Student: The target is the bacterial plasmid pRiA4b Orf3-like domain-containing protein: MGVSRPVSITAPGQKPEVLKAPSKSSKSKATVYQLKITLADIKPPVWRRVEVKDCTLTKLHEIVQIVMGWDGYHLWAFEIGGEQYGEDPDGEMDMESSRKFKLSQVVQAGVKKFVYTYDFGDHWEHVIHVEKVLDADPQVKYPRCVKGSRACPPEDCGGAWGYGDFLAAIQNPTHESHEEMLEWVGGGFDPEAFHIEAVNKKLATVR

The starting minibinder is: SEEEIRRLQEEFAALFREFLRFMAQFRGAFRRLAETGEPRYAREAARLLRQIRRLERQMSDVYQQIKEVKAQ

Computed backbone of the complex, before any changes:
Amino acid sequence: MGVSRPVSITAPGQKPEVLKAPSKSSKSKATVYQLKITLADIKPPVWRRVEVKDCTLTKLHEIVQIVMGWDGYHLWAFEIGGEQYGEDPDGEMDMESSRKFKLSQVVQAGVKKFVYTYDFGDHWEHVIHVEKVLDADPQVKYPRCVKGSRACPPEDCGGAWGYGDFLAAIQNPTHESHEEMLEWVGGGFDPEAFHIEAVNKKLATVR
Amino acid sequence: SEEEIRRLQEEFAALFREFLRFMAQFRGAFRRLAETGEPRYAREAARLLRQIRRLERQMSDVYQQIKEVKAQ
């Protein structure tokens, strides 16, 4: 213990004010958050725009996994206000529990951007930007993906650096690793592909 | 200090090499499980995944230490 926290507005030993339990909603229309999720260090960017109702950070993790297309084998964390949130059942990583905090708390504290990291080896950072706060549309099932660009890198390709090498191999039939990388990825890979209908079908599983 | 950062970066690189080695073995075990259905490959994959996640925790710790030293 004994690690000082960089939180300037909260008392020592207390959670940042950013993440307090929300008040129960009663009569108002449900609130929907429009988020842009952008994979860092990849150019042109890989990104998704989603509309989500209030949810735990654990649920938000599940939504990010689905819209990006990650396989879920690796550890992950949100970083918000200098604090990490995730699943840490053994207490080894000094994280706050993602099950205890909601997206509404993040937004109510005025946070506009935060980071989600998946795979602490390949280190895939996602910048999550809170773009809009909307009233839910009763004709819409949430969460939903409303737009996106480009394919998620293949799982375990070695991070942004490894992905660059992978693309160079795939895109040049004379590259010495061309055939090996094609076999590794299952015969083909289109870095420009994004299949929003398939993503939205999968999102129905977390409603 | 630069010397401390260099030592931490070397530690991270060593962990990353082990992580990649375990990942290759995990993918192999998972493929053999899919091909054969034999429980021994399921047990091997589970053991390897625990090691991969242990290495991820170690790499995260080293990464945070590098950030702390750079902020000094």
């Amino acid at each position: 213990m004994g690690v000082s926290r960089p939180v300037s507005i909260t008392a020592p030993g207390q959670k940042p004010e950013v993440l307090k339990a929300p008040s129960k909603s009663s009569k108002s229309k449900a609130t929907v958050y429009q988020l842009k999720i952008t994979l860092a260090d990849i150019k042109p960017p890989v990104w998704r725009r989603v509309e989500v109702k209030d949810c735990t950070l654990t649920k938000l993790h599940e939504i990010v996994q689905i819209v990006m297309g990650w396989d879920g084998y690796h550890l992950w964390a949100f970083e918000i206000g200098g604090e990490q949130y995730g699943e840490d059942p053994d207490g080894e990583m000094d994280m706050e529990s993602s099950r205890k905090f909601k997206l509404s708390q993040v937004v109510q504290a005025g946070v506009k951007k935060f980071v989600y990291t998946y795979d602490f080896g390949d280190h895939w950072e996602h910048v999550i930007h809170v773009e809009k706060v909307l009233d839910a549309d009763p004709q819409v099932k949430y969460p939903r993906c409303v737009k996106g660009s480009r394919a998620c890198p293949p799982e375990d390709c070695g991070g942004a650096w490894g992905y660059g090498d992978f693309l160079a191999a795939i895109q040049n039939p004379t590259h010495e690793s061309h055939e090996e990388m094609l076999e590794w990825v299952g015969g083909g890979f289109d870095p420009e592909a994004f299949h929003i209908e398939a993503v939205n079908k999968k999102l129905a599983t977390v409603r | 200090s630069e010397e401390e950062i260099r030592r931490l970066q070397e530690e991270f690189a060593a962990l990353f090499r082990e992580f990649l080695r375990f990942m290759a073995q995990f993918r192999g075990a998972f493929r053999r499980l899919a091909e054969t259905g034999e429980p021994r490959y399921a047990r091997e994959a589970a053991r390897l995944l625990r090691q991969i996640r242990r290495l991820e925790r170690q790499m995260s710790d080293v990464y945070q230490q590098i950030k702390e030293v750079k902020a000094q």

Tutor: All structures and binding outcomes here are predicted, not measured.

Student: Should the binder edit E56→W go into affinity maturation?

Tutor: No; it is predicted to undermine binding severely. On helix 2, E56 hydrogen-bonds to target H74 and the backbone of target L75 and F120. Tryptophan probably cannot reproduce those bonds, and no reliable pose emerges.

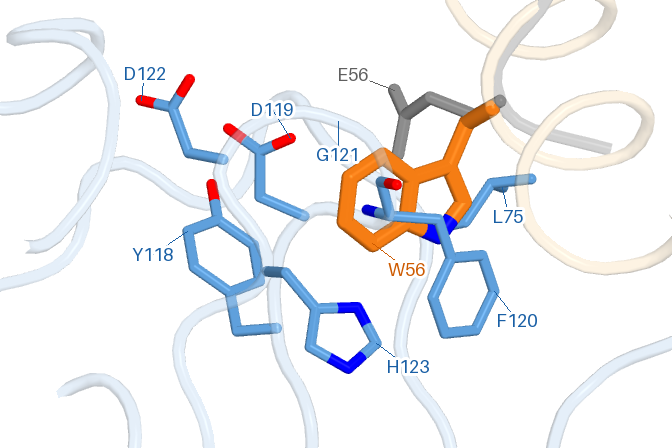
E56→W is overlaid on the earlier pose near target L75 and F120, with the old side chain gray, the new orange and target residues blue. Throughout, dashed lines are the polar contacts of just the one model drawn; a bond that most other predictions lack is treated as absent in the text.

Student: Does R57→F raise, lower or preserve binding?

Tutor: It lowers predicted binding. On helix 2, R57 forms a salt bridge with target E92 and rests against target M93. Phenylalanine cannot form that bridge, but its uncertain placement leaves the cause open.

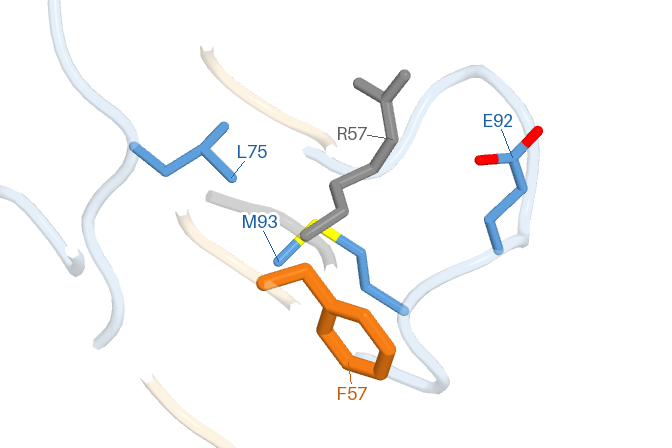
R57→F is shown beside target L75, E92 and M93.

Student: What's the outcome of F19→H/E56→W?

Tutor: A large predicted reduction, with no dependable pose. F19, on helix 1, originally touches target H74 and G121. The tryptophan is already damaging alone, so histidine's share is unknown.

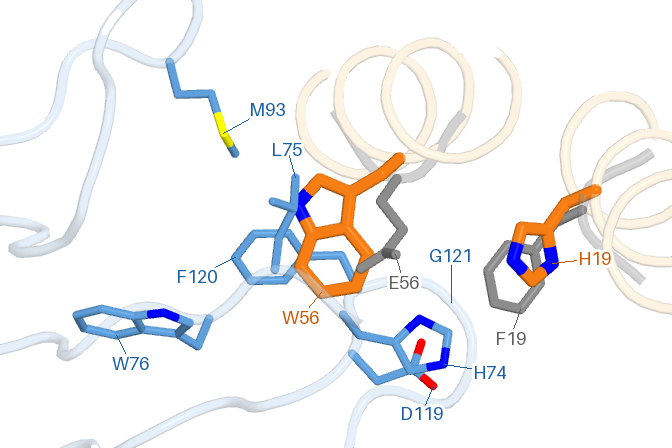
F19→H/E56→W is overlaid on the earlier pose near target H74, L75 and G121.

Student: Does the R53→V variant hold on as well as the running best?

Tutor: No, far less well in the prediction. From helix 2, R53 hydrogen-bonds to target Y73's backbone and contacts target L75. Valine may be too short to reach, though its position is unresolved.

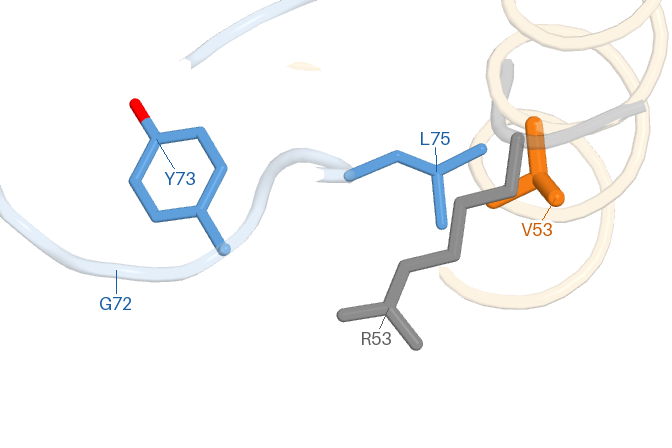
R53→V is shown beside target G72, Y73 and L75.

Student: Should I52→T/K67→Y go forward?

Tutor: No; modelled binding falls sharply, leaving the pose uncertain. On helix 2, I52 grazes target H74, and K67 pairs with target E79. Tyrosine removes a charge and threonine may weaken the helix, but neither is tested alone.

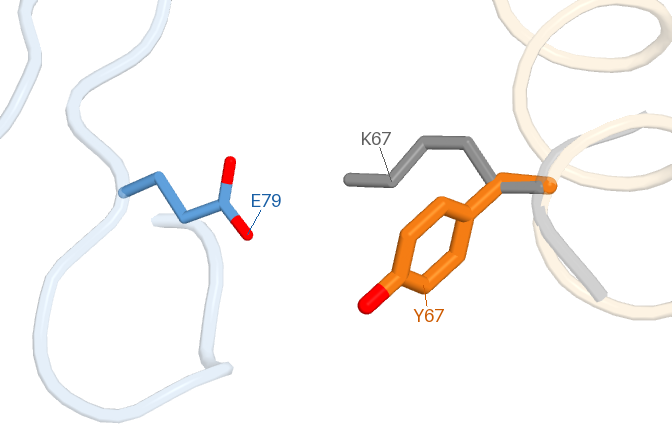
K67→Y is overlaid on the earlier pose near target E79.

Student: Does M23→Y raise, lower or preserve binding?

Tutor: It greatly lowers predicted binding. M23, on helix 1, fits against target H74 and D156. A rigid ring may crowd a space that suits flexible methionine, although no trustworthy pose confirms this.

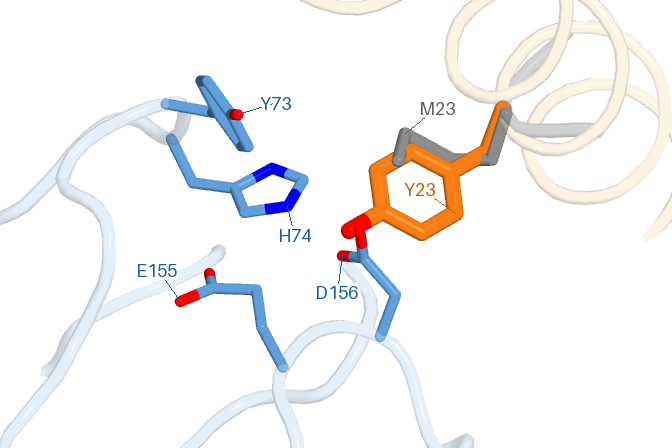
M23→Y is overlaid on the earlier pose near target H74 and D156.

Student: What comes of F12→L/R57→P?

Tutor: A large computed reduction, without a settled pose. F12, on helix 1, only brushes target F120. Proline cannot keep the bridge to target E92 and probably disrupts helix 2, though either edit could contribute.

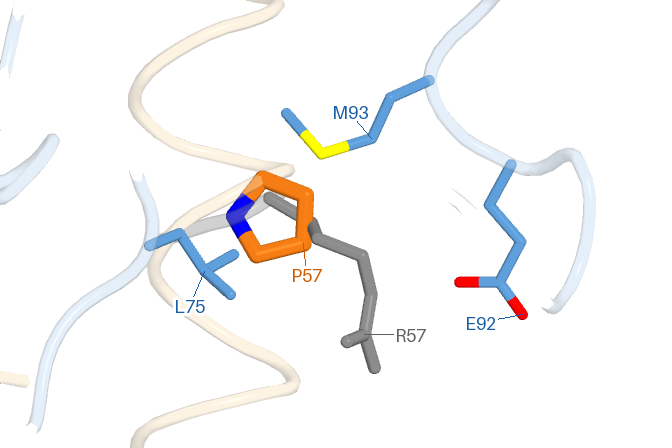
R57→P is overlaid on the earlier pose near target E92 and M93.

Student: Does F26→I/R57→K hold on as well?

Tutor: No, it is predicted to hold far less well, so the start remains the running best. Lysine keeps the charge facing target E92, while isoleucine removes helix 1's ring against target Y73. That casts suspicion on isoleucine, but paired edits without a reliable pose cannot settle it.

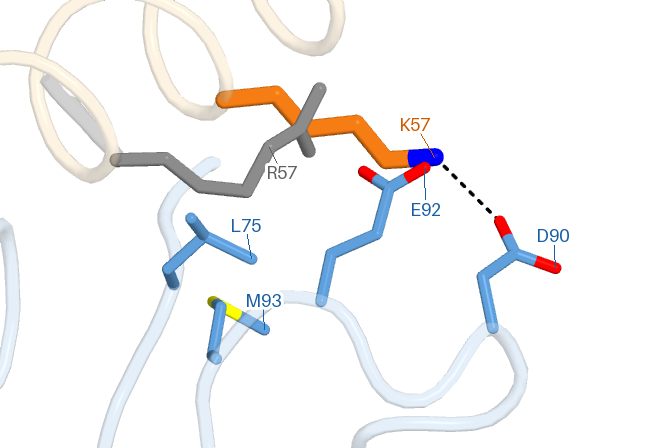
R57→K is shown beside target E92 and M93.

Student: Should R53→H/Y63→R go forward?

Tutor: Yes; it boosts predicted binding and becomes the running best. H53 retains the contacts with target Y73 and L75. On helix 2, R63 keeps tyrosine's contact with target H123 and adds a hydrogen bond to target F120's backbone. The binder shifts, bringing its L49 against target Y73 and separating its K67 from target E79. Neither edit earns sole credit.

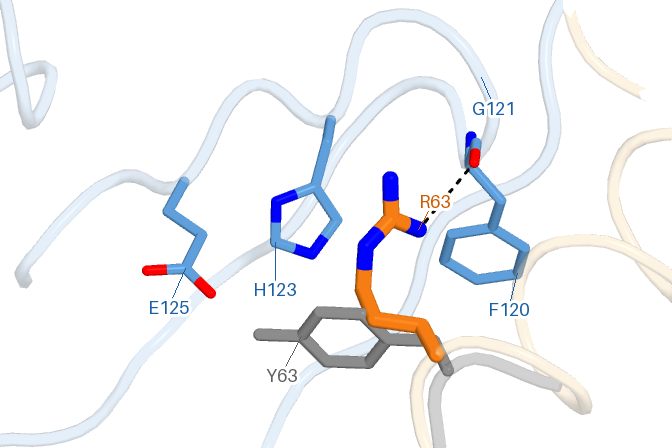
Y63→R is shown beside target F120, G121 and H123.

Student: On that background, does F19→K raise, lower or preserve binding?

Tutor: It raises predicted binding and is kept. Packing against target H74 and G121 gives way to a salt bridge with target D119. Matching that negative charge apparently outweighs the lost contacts, which include binder M23 with target D156 and binder R27 with target W184.

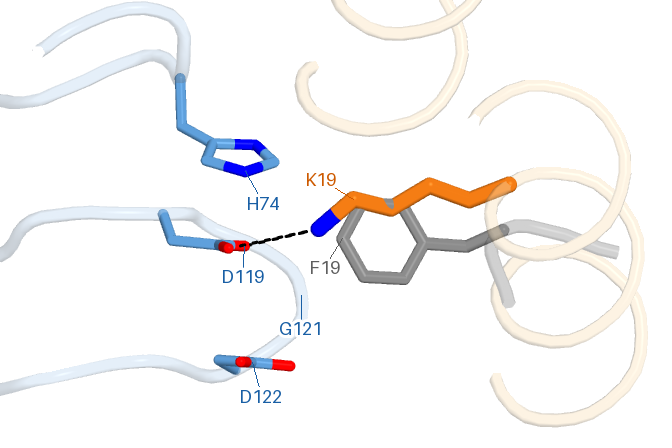
F19→K is shown beside target H74, D119 and G121.

Student: What's the outcome of E56→N?

Tutor: A steep predicted reduction, with no convincing pose. Asparagine is polar but shorter and neutral, so it probably cannot sustain glutamate's hydrogen bonds to target H74, L75 and F120.

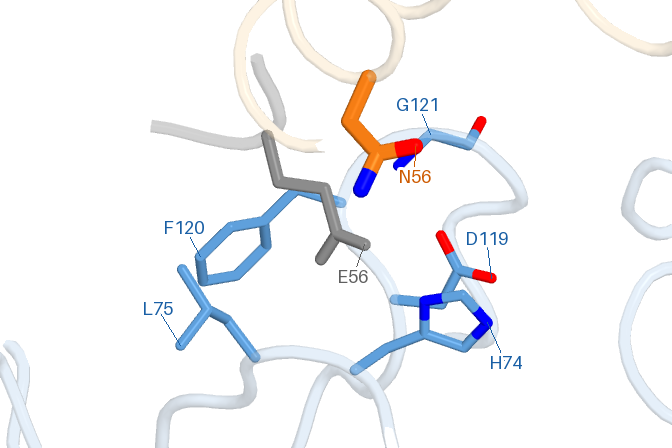
E56→N is shown beside target H74, L75 and F120.

Student: Does K19→H/H53→L hold on as well as the running best?

Tutor: No, its modelled hold is much weaker. H19 touches target G121 but loses the bridge to target D119. L53 contacts target H74 and L75 but loses the bond to target Y73. The pose shifts, and added packing elsewhere apparently cannot compensate.

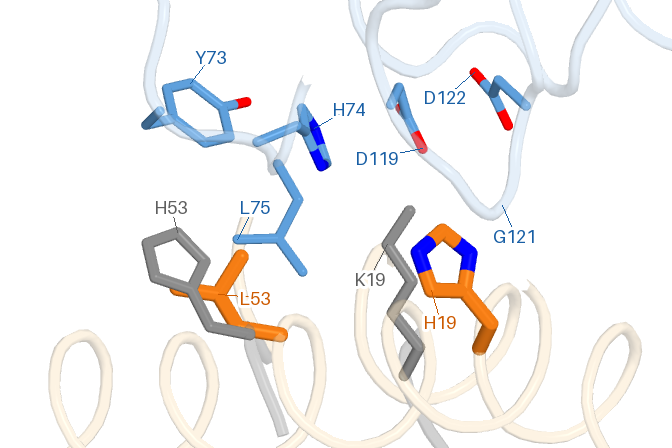
K19→H/H53→L is shown beside target Y73, L75 and D119.

Student: Should E56→L go into the next round?

Tutor: No; it is expected to undermine binding badly, and the pose is unresolved. Leucine removes possible repulsion from target D119, but its side chain cannot hydrogen-bond. Glutamate's bonds seem well worth that nearby like charge.

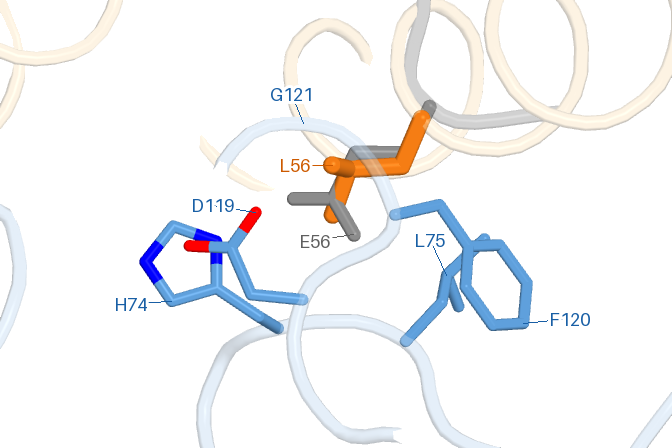
E56→L is overlaid on the earlier pose near target H74, D119 and F120.

Student: Does H53→F raise, lower or preserve binding?

Tutor: It roughly preserves predicted binding, so H53 stays. Phenylalanine gives up the backbone bond but lies against target Y73, H74, L75 and P89, while binder R57 gains a bridge to target D88. These gains may offset the lost bond.

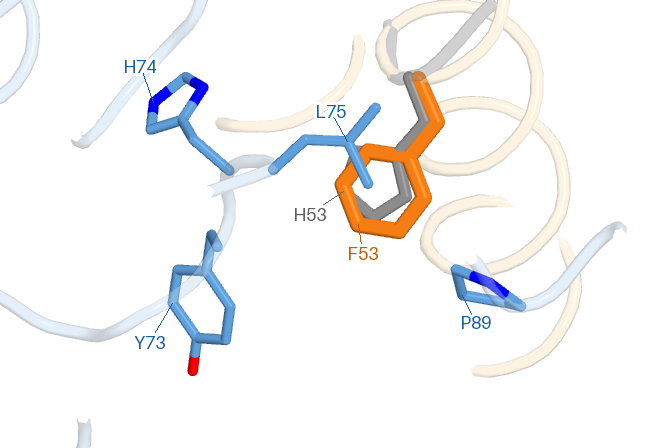
H53→F is shown near target Y73, L75 and P89, with the old binder overlaid on the new pose.

Student: What comes of L49→M/R63→Q?

Tutor: A large predicted reduction. On helix 2, M49 still contacts target Y73. Q63 loses the bond to target F120's backbone and scarcely reaches target H123, and binder E56 also loses its bond to that backbone. This suggests glutamine is responsible, without isolating it.

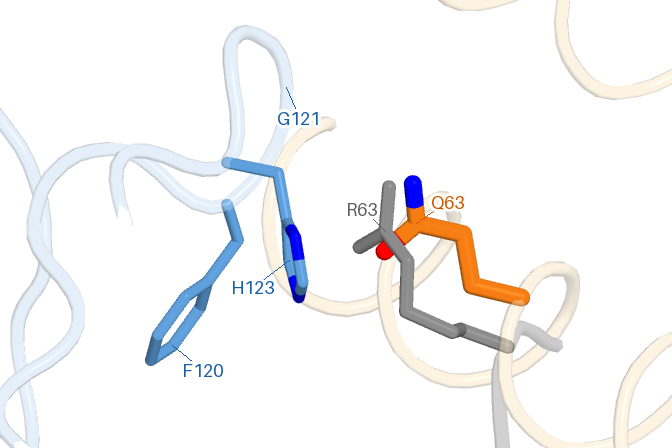
R63→Q is shown beside target F120, G121 and H123.

Student: Does F16→R/R57→L hold on as well?

Tutor: Yes, even better in the prediction, and both edits are kept. On helix 1, R16 trades packing against target G121 for a salt bridge with target D122 and a hydrogen bond to target D156's backbone. L57 gives up the bridge to target E92 and nestles among hydrophobic target L75, M93 and F120. The pose shifts, and either edit could drive the gain.

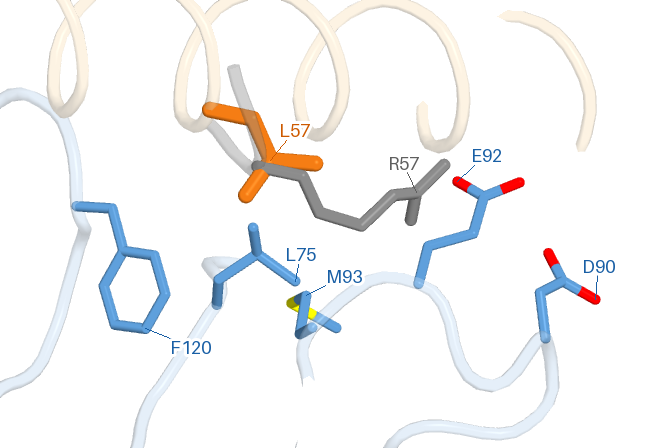
R57→L is shown beside target L75, M93 and F120.

Student: Should F30→L go forward?

Tutor: Yes; computed binding improves, and it joins the running best. On helix 1, F30 only skims target Y73, whereas leucine settles against it. Binder R27 also gains a salt bridge with target D71, so the smaller side chain may allow a closer fit.

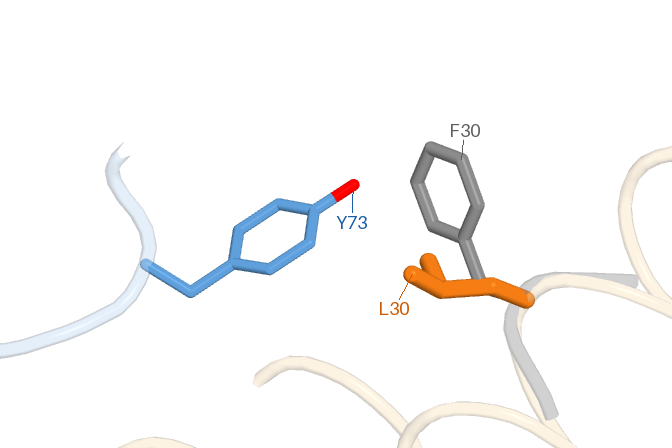
F30→L is shown beside target Y73.

Student: Does H53→L alone raise, lower or preserve binding?

Tutor: It lowers predicted binding, so H53 stays. Leucine touches target H74 and L75 but offers neither histidine's bond to target Y73 nor phenylalanine's broader packing, which may explain the loss.

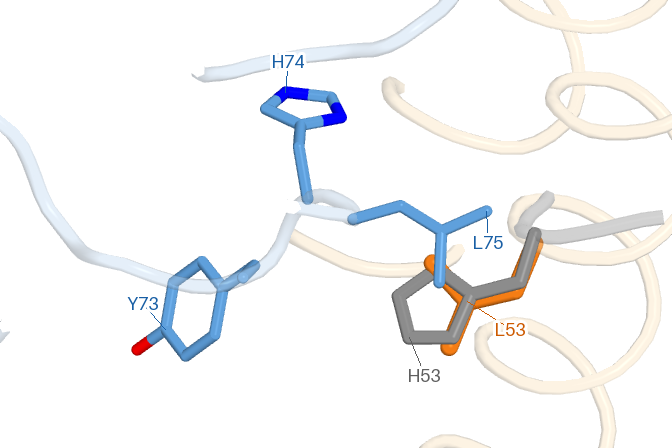
H53→L is shown beside target Y73, H74 and L75.

Student: Which design is best overall?

Tutor: The one carrying F16→R/F19→K/F30→L/R53→H/R57→L/Y63→R, which is predicted to bind far better than the start: SEEEIRRLQEEFAALRREKLRFMAQFRGALRRLAETGEPRYAREAARLLRQIHRLELQMSDVRQQIKEVKAQ

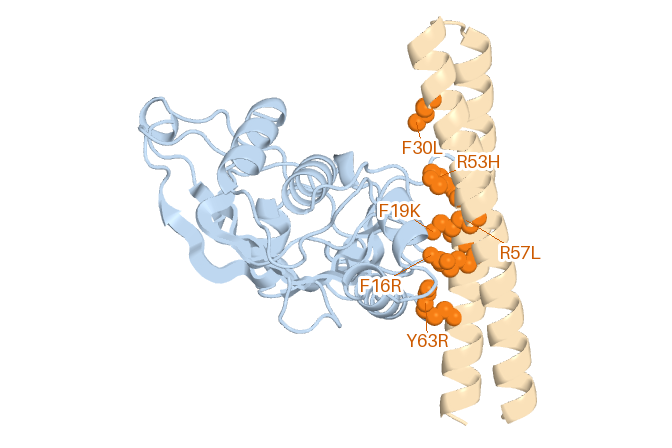
The final complex shows the target in pale blue and the binder in pale orange, with side chains that differ from the start as orange spheres.

Student: What does this target want from a binder?

Tutor: The predictions favor glutamate at binder position 56, hydrogen-bonded into the target's loops at H74, L75 and F120. Around it, they favor positive side chains facing aspartates: binder K19 with target D119, R16 with target D122, and R27 with target D71 and D156. Binder R63 adds bonds to the backbone of target F120 and G121.

For packing, the favored design surrounds target Y73 with binder F26, L30 and L49, sets M23 against target H74, and places L57 by target L75, M93 and F120. Position 53 seems to need either a hydrogen-bond donor or a broad ring. Support for R16, L57 and R63 comes only from paired edits.

The predictions argue against replacing binder E56, putting valine or leucine at 53, or putting tyrosine at 23 or phenylalanine at 57. Less certainly, they also disfavor proline within helix 2 and giving up F26 or R63.